# Designing a minibinder for a Fis-like protein

The target, a putative Fis-like DNA-binding protein from Gammaproteobacteria: MTTEKNPVQPRPLRESAKESITHFFEQLDGATCTDLHALVLAQVEEPLFRAVMQETCGNQSKAAAILGLNRGTLRKKLRQYHLI

The starting minibinder, 71 residues long: SKNESEEEKLAKILRPFAISLVKKYKEEAKKSGMKMPELGKRLLAEAMFGALAGGGGSEEIIEEIIKEAFS

In silico complex, binder last:
């Protein structure tokens, strides 16, 4: 397992994949998989920030406003993702 | 079996997780004291759902994610 989760799989994973995915994601919201949220969030942020930087023509202040981040936080993440 | 589209089935499964990701992002962004404009909310919801579904969601799904996550 690539994440810290307590796998609750009462059924064979392949046979009930849709039900297992649904149940797993419902549990993510409240209790057990904060690290999974962080992993997926990071993967989504890169294309999101790239799109917003394109829309703002490289204007970091405008991009930060759209993204709801302060400029320093945005700049740090942009460096992380090699978008600047 | 059912005549429900594959996209419809997937959206039902993925919507709660997309909402949860948007809420998580919102909580982290809230620490910076910034309020997100409507354009930002839509781009965020589209990105979170799109990452899960492999493509853009319908307008209805995106609007529902925004409503639930930013209510």
């Amino acid at each position: 397992m690539t994440t810290e989760k307590n796998p609750v799989q009462p059924r064979p994973l392949r046979e009930s994949a849709k039900e297992s995915i649904t149940h797993f994601f419902e549990q993510l919201d409240g209790a057990t998989c904060t690290d999974l949220h962080a992993l997926v969030l990071a993967q989504v942020e890169e294309p999101l920030f790239r799109a917003v930087m394109q829309e703002t023509c490289g204007n970091q202040s405008k991009a930060a406003a759209i993204l709801g981040l302060n400029r320093g936080t945005l700049r740090k993440k942009l460096r992380q993702y090699h978008l600047i | 079996s059912k005549n429900e589209s594959e996209e419809e089935k997937l959206a039902k499964i993925l919507r709660p997780f997309a909402i949860s990701l948007v809420k998580k992002y919102k909580e982290e962004a809230k620490k910076s004291g910034m309020k997100m404009p409507e354009l930002g909310k839509r781009l965020l919801a589209e990105a979170m759902f799109g990452a899960l579904a492999g493509g853009g969601g319908s307008e209805e799904i995106i609007e529902e994610i925004i409503k639930e996550a930013f209510s």

The site is largely helical. The target offers a hydrophobic stretch (Val40, Leu41, Val44, Leu48), the polar His37 and Glu45, and a loop from Gly68 to Asn70. The binder faces it with two helices and their connecting loop.

Every structure and binding outcome here is computed, not measured. Each candidate is made from, and compared with, the parent sequence, the best design so far.

## S20N

Problem: Binder Ser20, in helix 1, hydrogen-bonds to target His37. Can asparagine take its place?

Solution: The candidate is a poorer predicted binder, with no reliable pose. The longer amide may not suit the geometry of that bond.

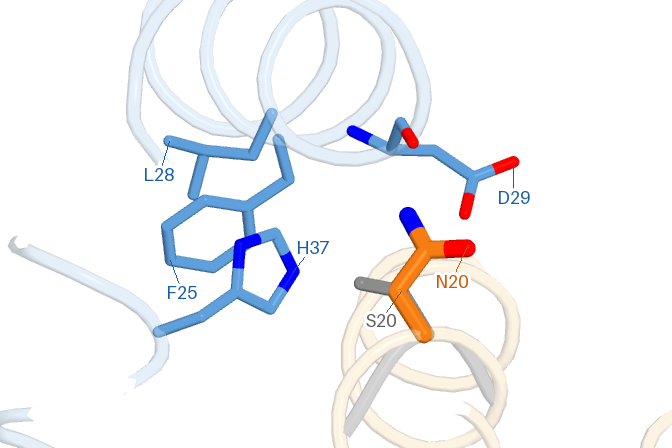
S20N, with the old side chain gray, the new one orange, and target residues including Phe25 and His37 blue. These views use one predicted model apiece and draw its polar contacts as dashes; the text follows the consensus of the predictions, so the two can differ.

## G55L

Problem: Binder Gly55, in helix 2, has no consistent target contact. What does leucine do here?

Solution: It makes a far better predicted binder, which becomes the parent sequence. Leu55 rests against target Val40, probably burying hydrophobic surface that glycine cannot cover. The pose shifts, bringing binder Phe17 onto target Leu41 and Val44, while binder Tyr25 trades its hydrogen bond to the target's Leu67 backbone for one to Glu45.

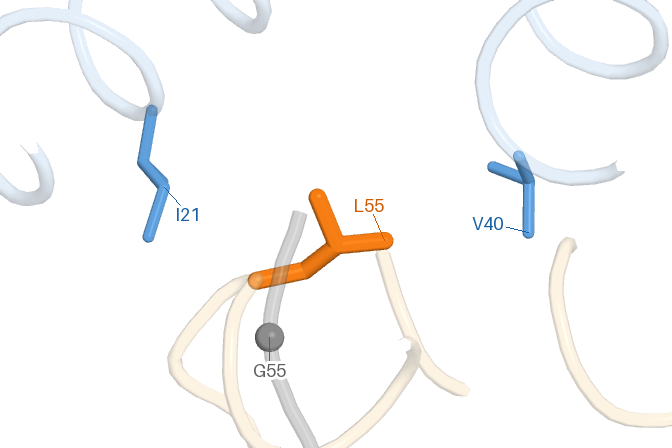
G55L beside target Ile21 and Val40.

## E6I

Problem: Binder Glu6, in helix 1, has no regular partner on the target. How does isoleucine fare?

Solution: The result is a far poorer predicted binder. Ile6 finds no partner either, but the pose moves, separating binder Pro37 from target Ile66 and binder Leu55 from target Val40. Local contacts do not explain this.

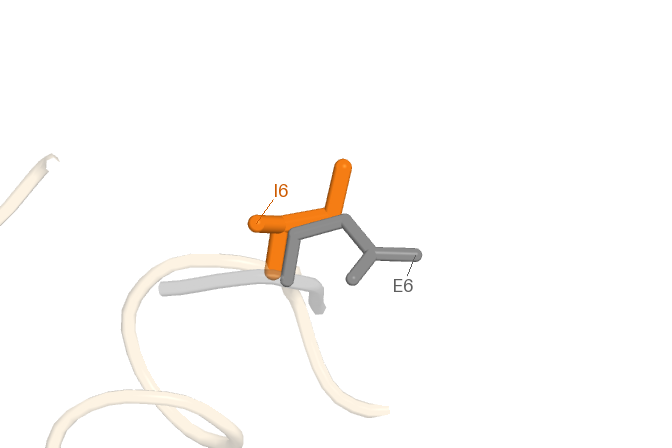
E6I, with no target residue near enough to draw.

## L44K+A47I+L55W

Problem: In binder helix 2, Leu44 grazes target Val44 and Leu48, Ala47 sits against both, and Leu55 meets target Val40. What follows from adding charge and bulk?

Solution: A much poorer predicted binder follows, without a dependable pose. Either lysine near hydrophobic surface or crowding could be responsible.

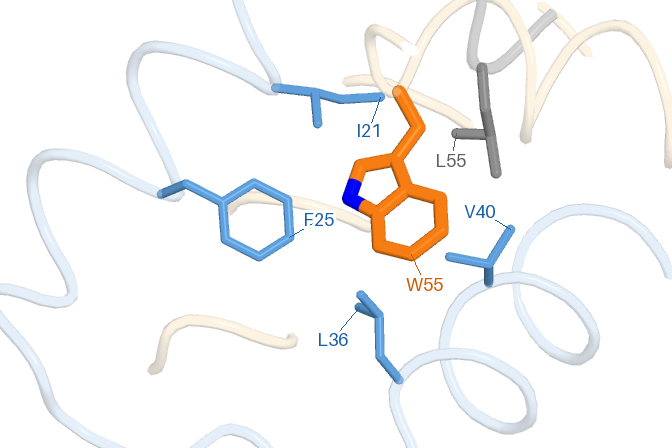
L55W among target Ile21, Phe25, Leu36 and Val40.

## E6W+L39T+L44M

Problem: Binder Glu6 lacks a stable contact, while in helix 2 Leu39 touches target Ile66 and Leu44 brushes target Val44 and Leu48. What if all three change?

Solution: This candidate is a far poorer predicted binder and cannot be placed with confidence. Losing Glu6 again is suggestive, but no mutation is isolated.

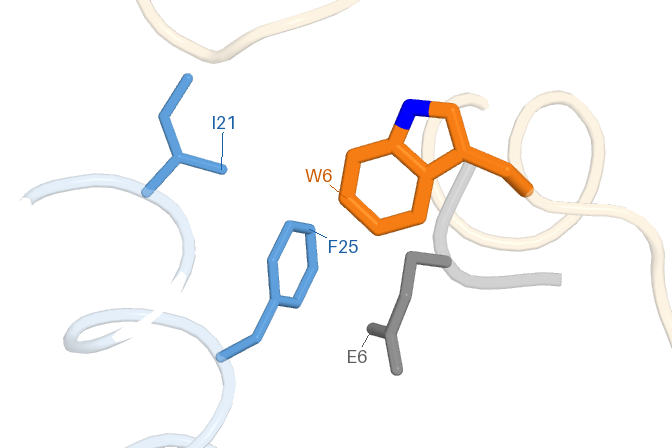
E6W near target Ile21 and Phe25.

## G56M

Problem: Binder Gly56, in the loop after helix 2, makes no lasting target contact. Is a side chain useful here?

Solution: Methionine gives a much poorer predicted binder, with no settled pose. The loop may need backbone angles that glycine adopts most easily.

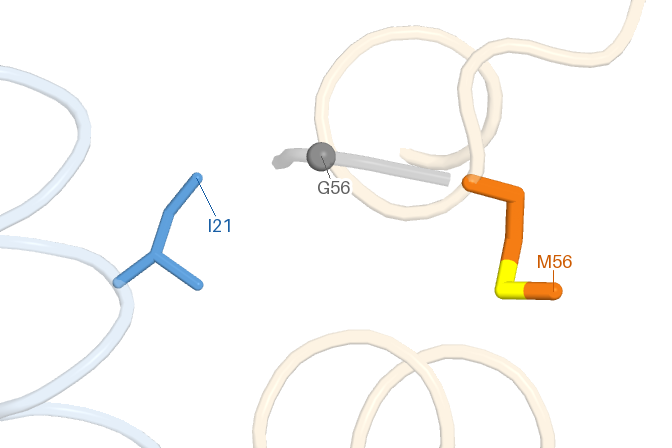
G56M beside target Ile21.

## A47I

Problem: Binder Ala47 lies against target Val44 and Leu48. What does isoleucine do on its own?

Solution: It yields a far poorer predicted binder whose placement is uncertain. The helices probably approach too closely for a branched side chain, which could also account for the L44K+A47I+L55W result.

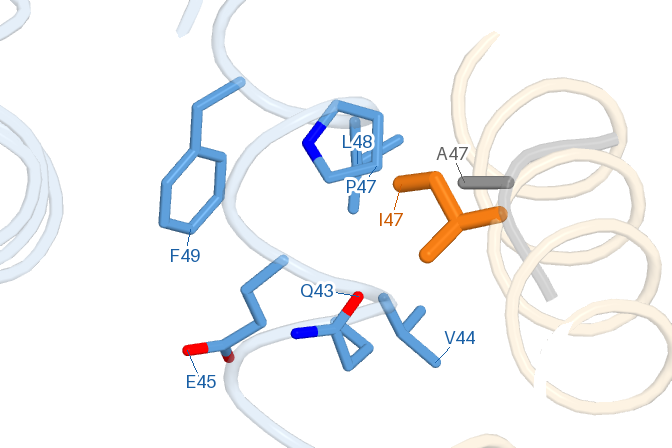
A47I facing target Val44, Pro47 and Leu48.

## L39D

Problem: Binder Leu39 leans on target Ile66. How much does a charged aspartate matter?

Solution: The candidate is about as good a predicted binder, and the parent sequence stays. Asp39 only skims Ile66, while binder Leu43 gains contact with target Glu55, perhaps compensating.

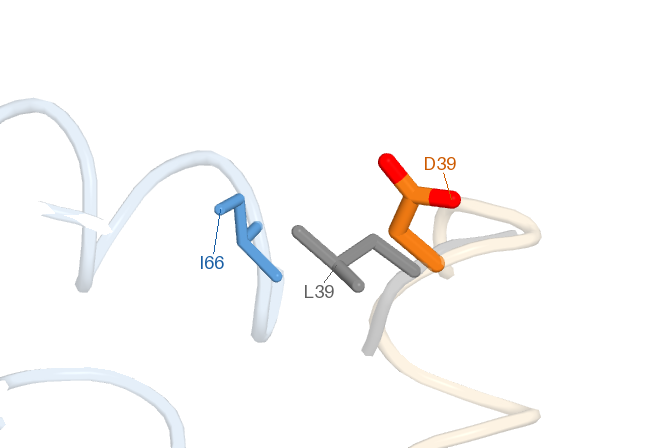
L39D beside target Ile66.

## M48S

Problem: Binder Met48, in helix 2, only just reaches target Val44. Will a small polar residue serve?

Solution: Serine makes a much poorer predicted binder. It still grazes Val44, but the pose changes, and binder Phe17, Glu28 and Ala29 lose interactions with target Leu41, Leu69 and Gly68, respectively. Methionine's hydrophobic length may support the surrounding packing.

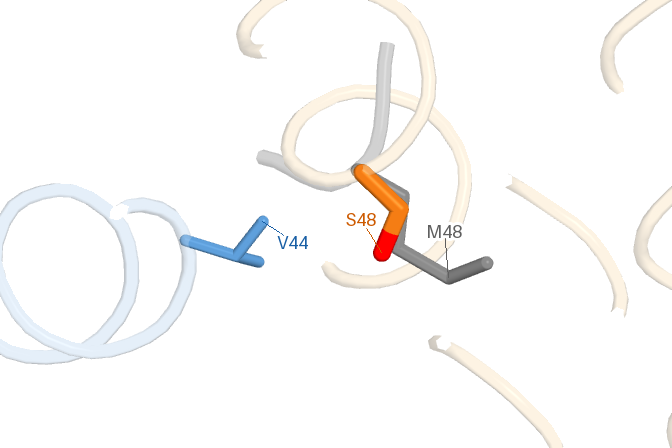
M48S beside target Val44.

## L10F+S32T+A51I

Problem: In binder helix 1, Leu10 has no persistent contact and Ser32 brushes target Asn70. In helix 2, Ala51 meets target Val44. What does enlarging all three do?

Solution: It produces a far poorer predicted binder. Phe10 remains unengaged, Thr32 rests on Asn70, and Ile51 reaches target Ala17, Ile21, Gln43 and Val44, but binder Leu55 leaves target Val40. Ile51 may act as a wedge, though it is not tested alone.

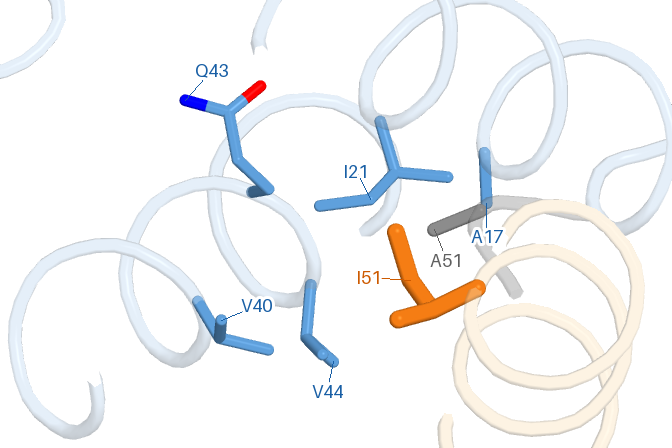
A51I among target Ala17, Ile21, Gln43 and Val44.

## G40F

Problem: Binder Gly40, in helix 2, lightly touches target Ile66. How is an aromatic ring received?

Solution: The candidate is a much poorer predicted binder, lacking a trustworthy pose. There is probably too little room for the ring.

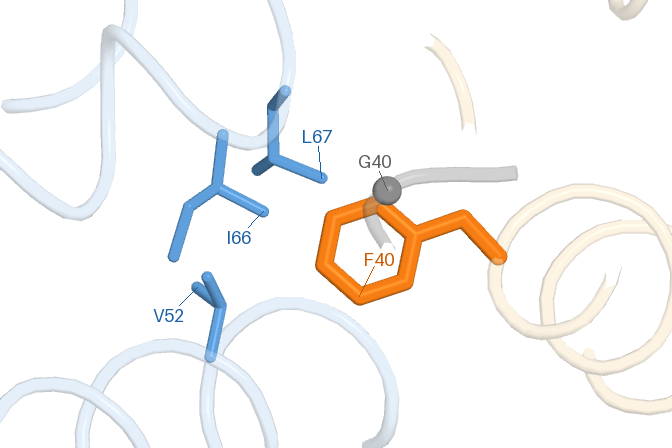
G40F near target Val52, Ile66 and Leu67.

## S32N

Problem: Binder Ser32 makes glancing contact with target Asn70. What does asparagine change?

Solution: It gives a better predicted binder and is carried forward. Asn32 hydrogen-bonds to the backbone of target Gly68, and binder Met36 gains contact with target Leu67. The amide plausibly spans a gap that serine cannot.

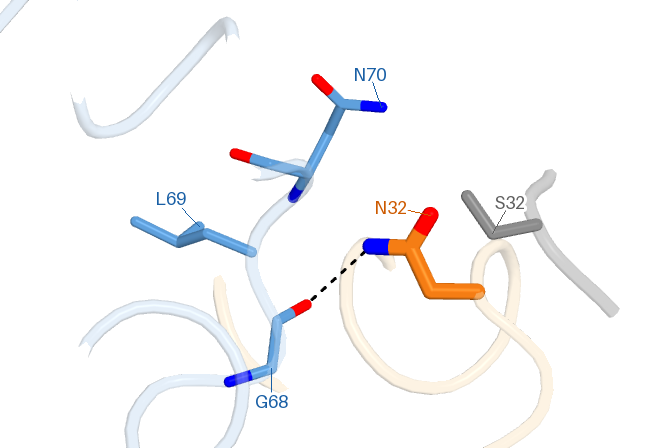
S32N beside target Gly68, Leu69 and Asn70.

## A29S+G40Y+A47W

Problem: Binder Ala29, in helix 1, shares a backbone hydrogen bond with target Gly68. Binder Gly40 skims target Ile66 and Leu67, and binder Ala47 meets target Val44 and Leu48. How do larger residues fare?

Solution: Together they make a far poorer predicted binder, with no convincing pose. Crowding at binder positions 40 and 47 would fit the earlier single mutations; the effect of A29S is unknown.

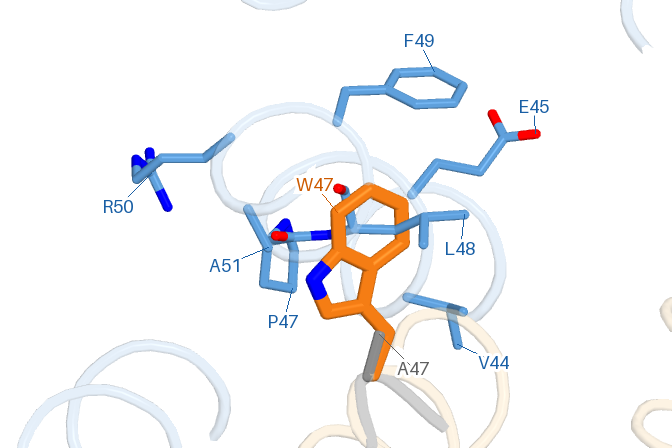
A47W facing target Val44, Leu48 and Ala51.

## K35E+L52F+G57L

Problem: Binder loop residues Lys35 and Gly57 have no sustained target contact, and Leu52, in helix 2, grazes target Val40. What comes of a charge reversal plus hydrophobic bulk?

Solution: A better predicted binder emerges, and all three mutations enter the parent sequence. Phe52 brushes target Val40 and Val44, while Glu35 and Leu57 stay unengaged. Binder Leu14 gains target Val40, and binder Met36 loses target Leu67. These contacts single out no cause.

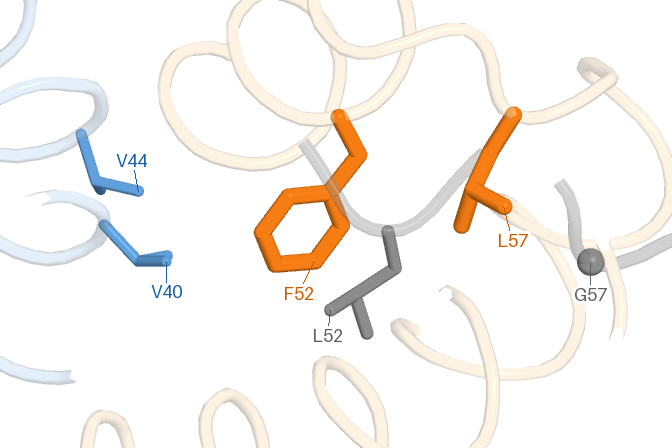
L52F and G57L, with target Val40 and Val44.

## M34V

Problem: Binder Met34, in the connecting loop, lies against target Ala65 and Gly68. Does its length matter?

Solution: Valine gives a comparable predicted binder and is not kept. It only grazes Gly68, so methionine's packing here seems dispensable.

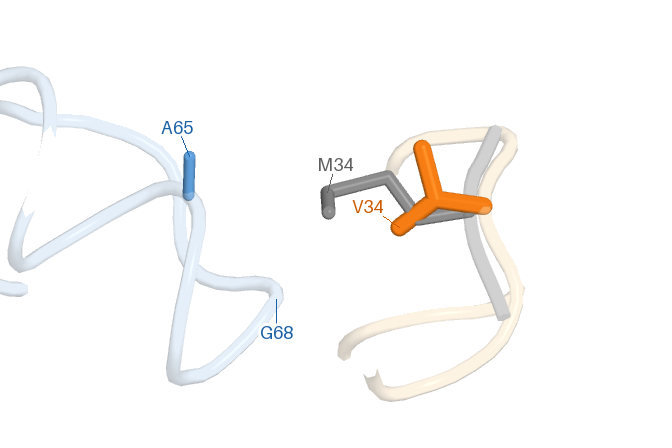
M34V beside target Ala65 and Gly68.

## L10F+I13N+F17K

Problem: Along binder helix 1, Leu10 now touches target Phe24 and Phe25, Ile13 meets target Phe25 and Leu36, and Phe17 covers target His37, Val40, Leu41 and Val44. What if this face becomes more polar?

Solution: The candidate is a poorer predicted binder. Phe10 adds target Ile21, but Asn13 scarcely reaches Phe25, and Lys17 lies against target Leu36 and His37. Lost hydrophobic coverage is the likely reason, though the mutations cannot be separated.

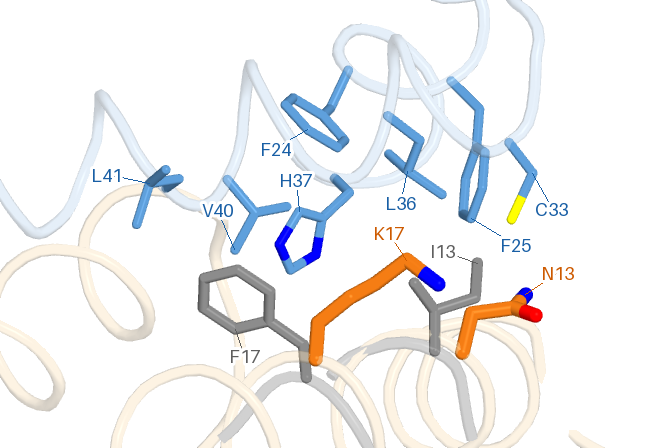
F17K and I13N near target Phe25, Leu36, His37 and Val40.

## M48Q

Problem: Binder Met48 now rests against target Val44. Can glutamine, of similar length, substitute?

Solution: This is a far poorer predicted binder, with no reliable placement. Taken with M48S, it suggests that the position needs hydrophobic character, and that length alone is insufficient.

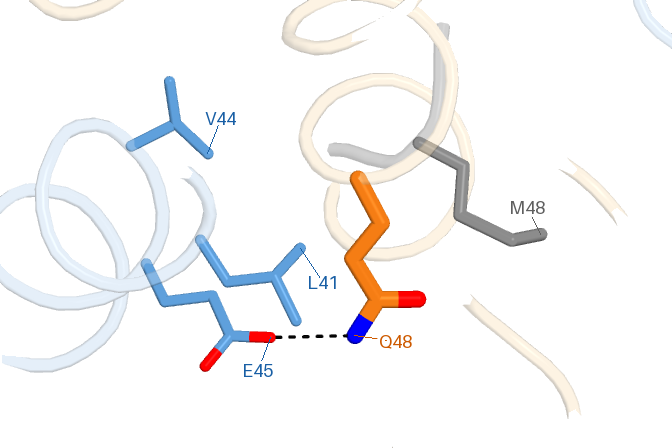
M48Q near target Leu41, Val44 and Glu45.

## What the target wants from a binder

The best design carries S32N+K35E+L52F+G55L+G57L. It is a far better predicted binder than the start, with a confidently modelled interface.

Its sequence: SKNESEEEKLAKILRPFAISLVKKYKEEAKKNGMEMPELGKRLLAEAMFGAFAGLGLSEEIIEEIIKEAFS

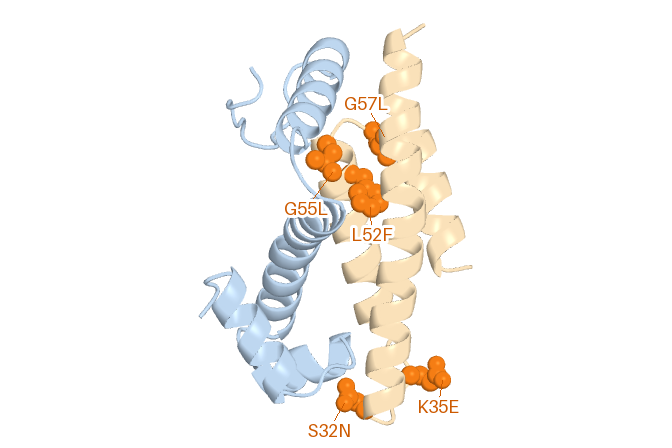
The final complex, with the target pale blue, the binder pale orange and the mutated side chains as orange spheres.

The predictions favor a hydrophobic face on binder helix 1, where Leu10, Ile13, Leu14, Phe17 and Leu21 cover target Phe24, Phe25 and the stretch from Leu36 to Val44. On helix 2 they favor methionine at 48, against target Val44, and leucine at 55, which ends up against target Phe24. The preferred polar contacts join binder Tyr25 to target Glu45 and binder Asn32 to the target's Gly68 backbone.

Binder positions 34 and 39 tolerate the single mutations tried. The predictions disfavor bulk at binder Gly40, Ala47 and Gly56, polar residues at 48, asparagine at 20, and hydrophobic replacement of Glu6.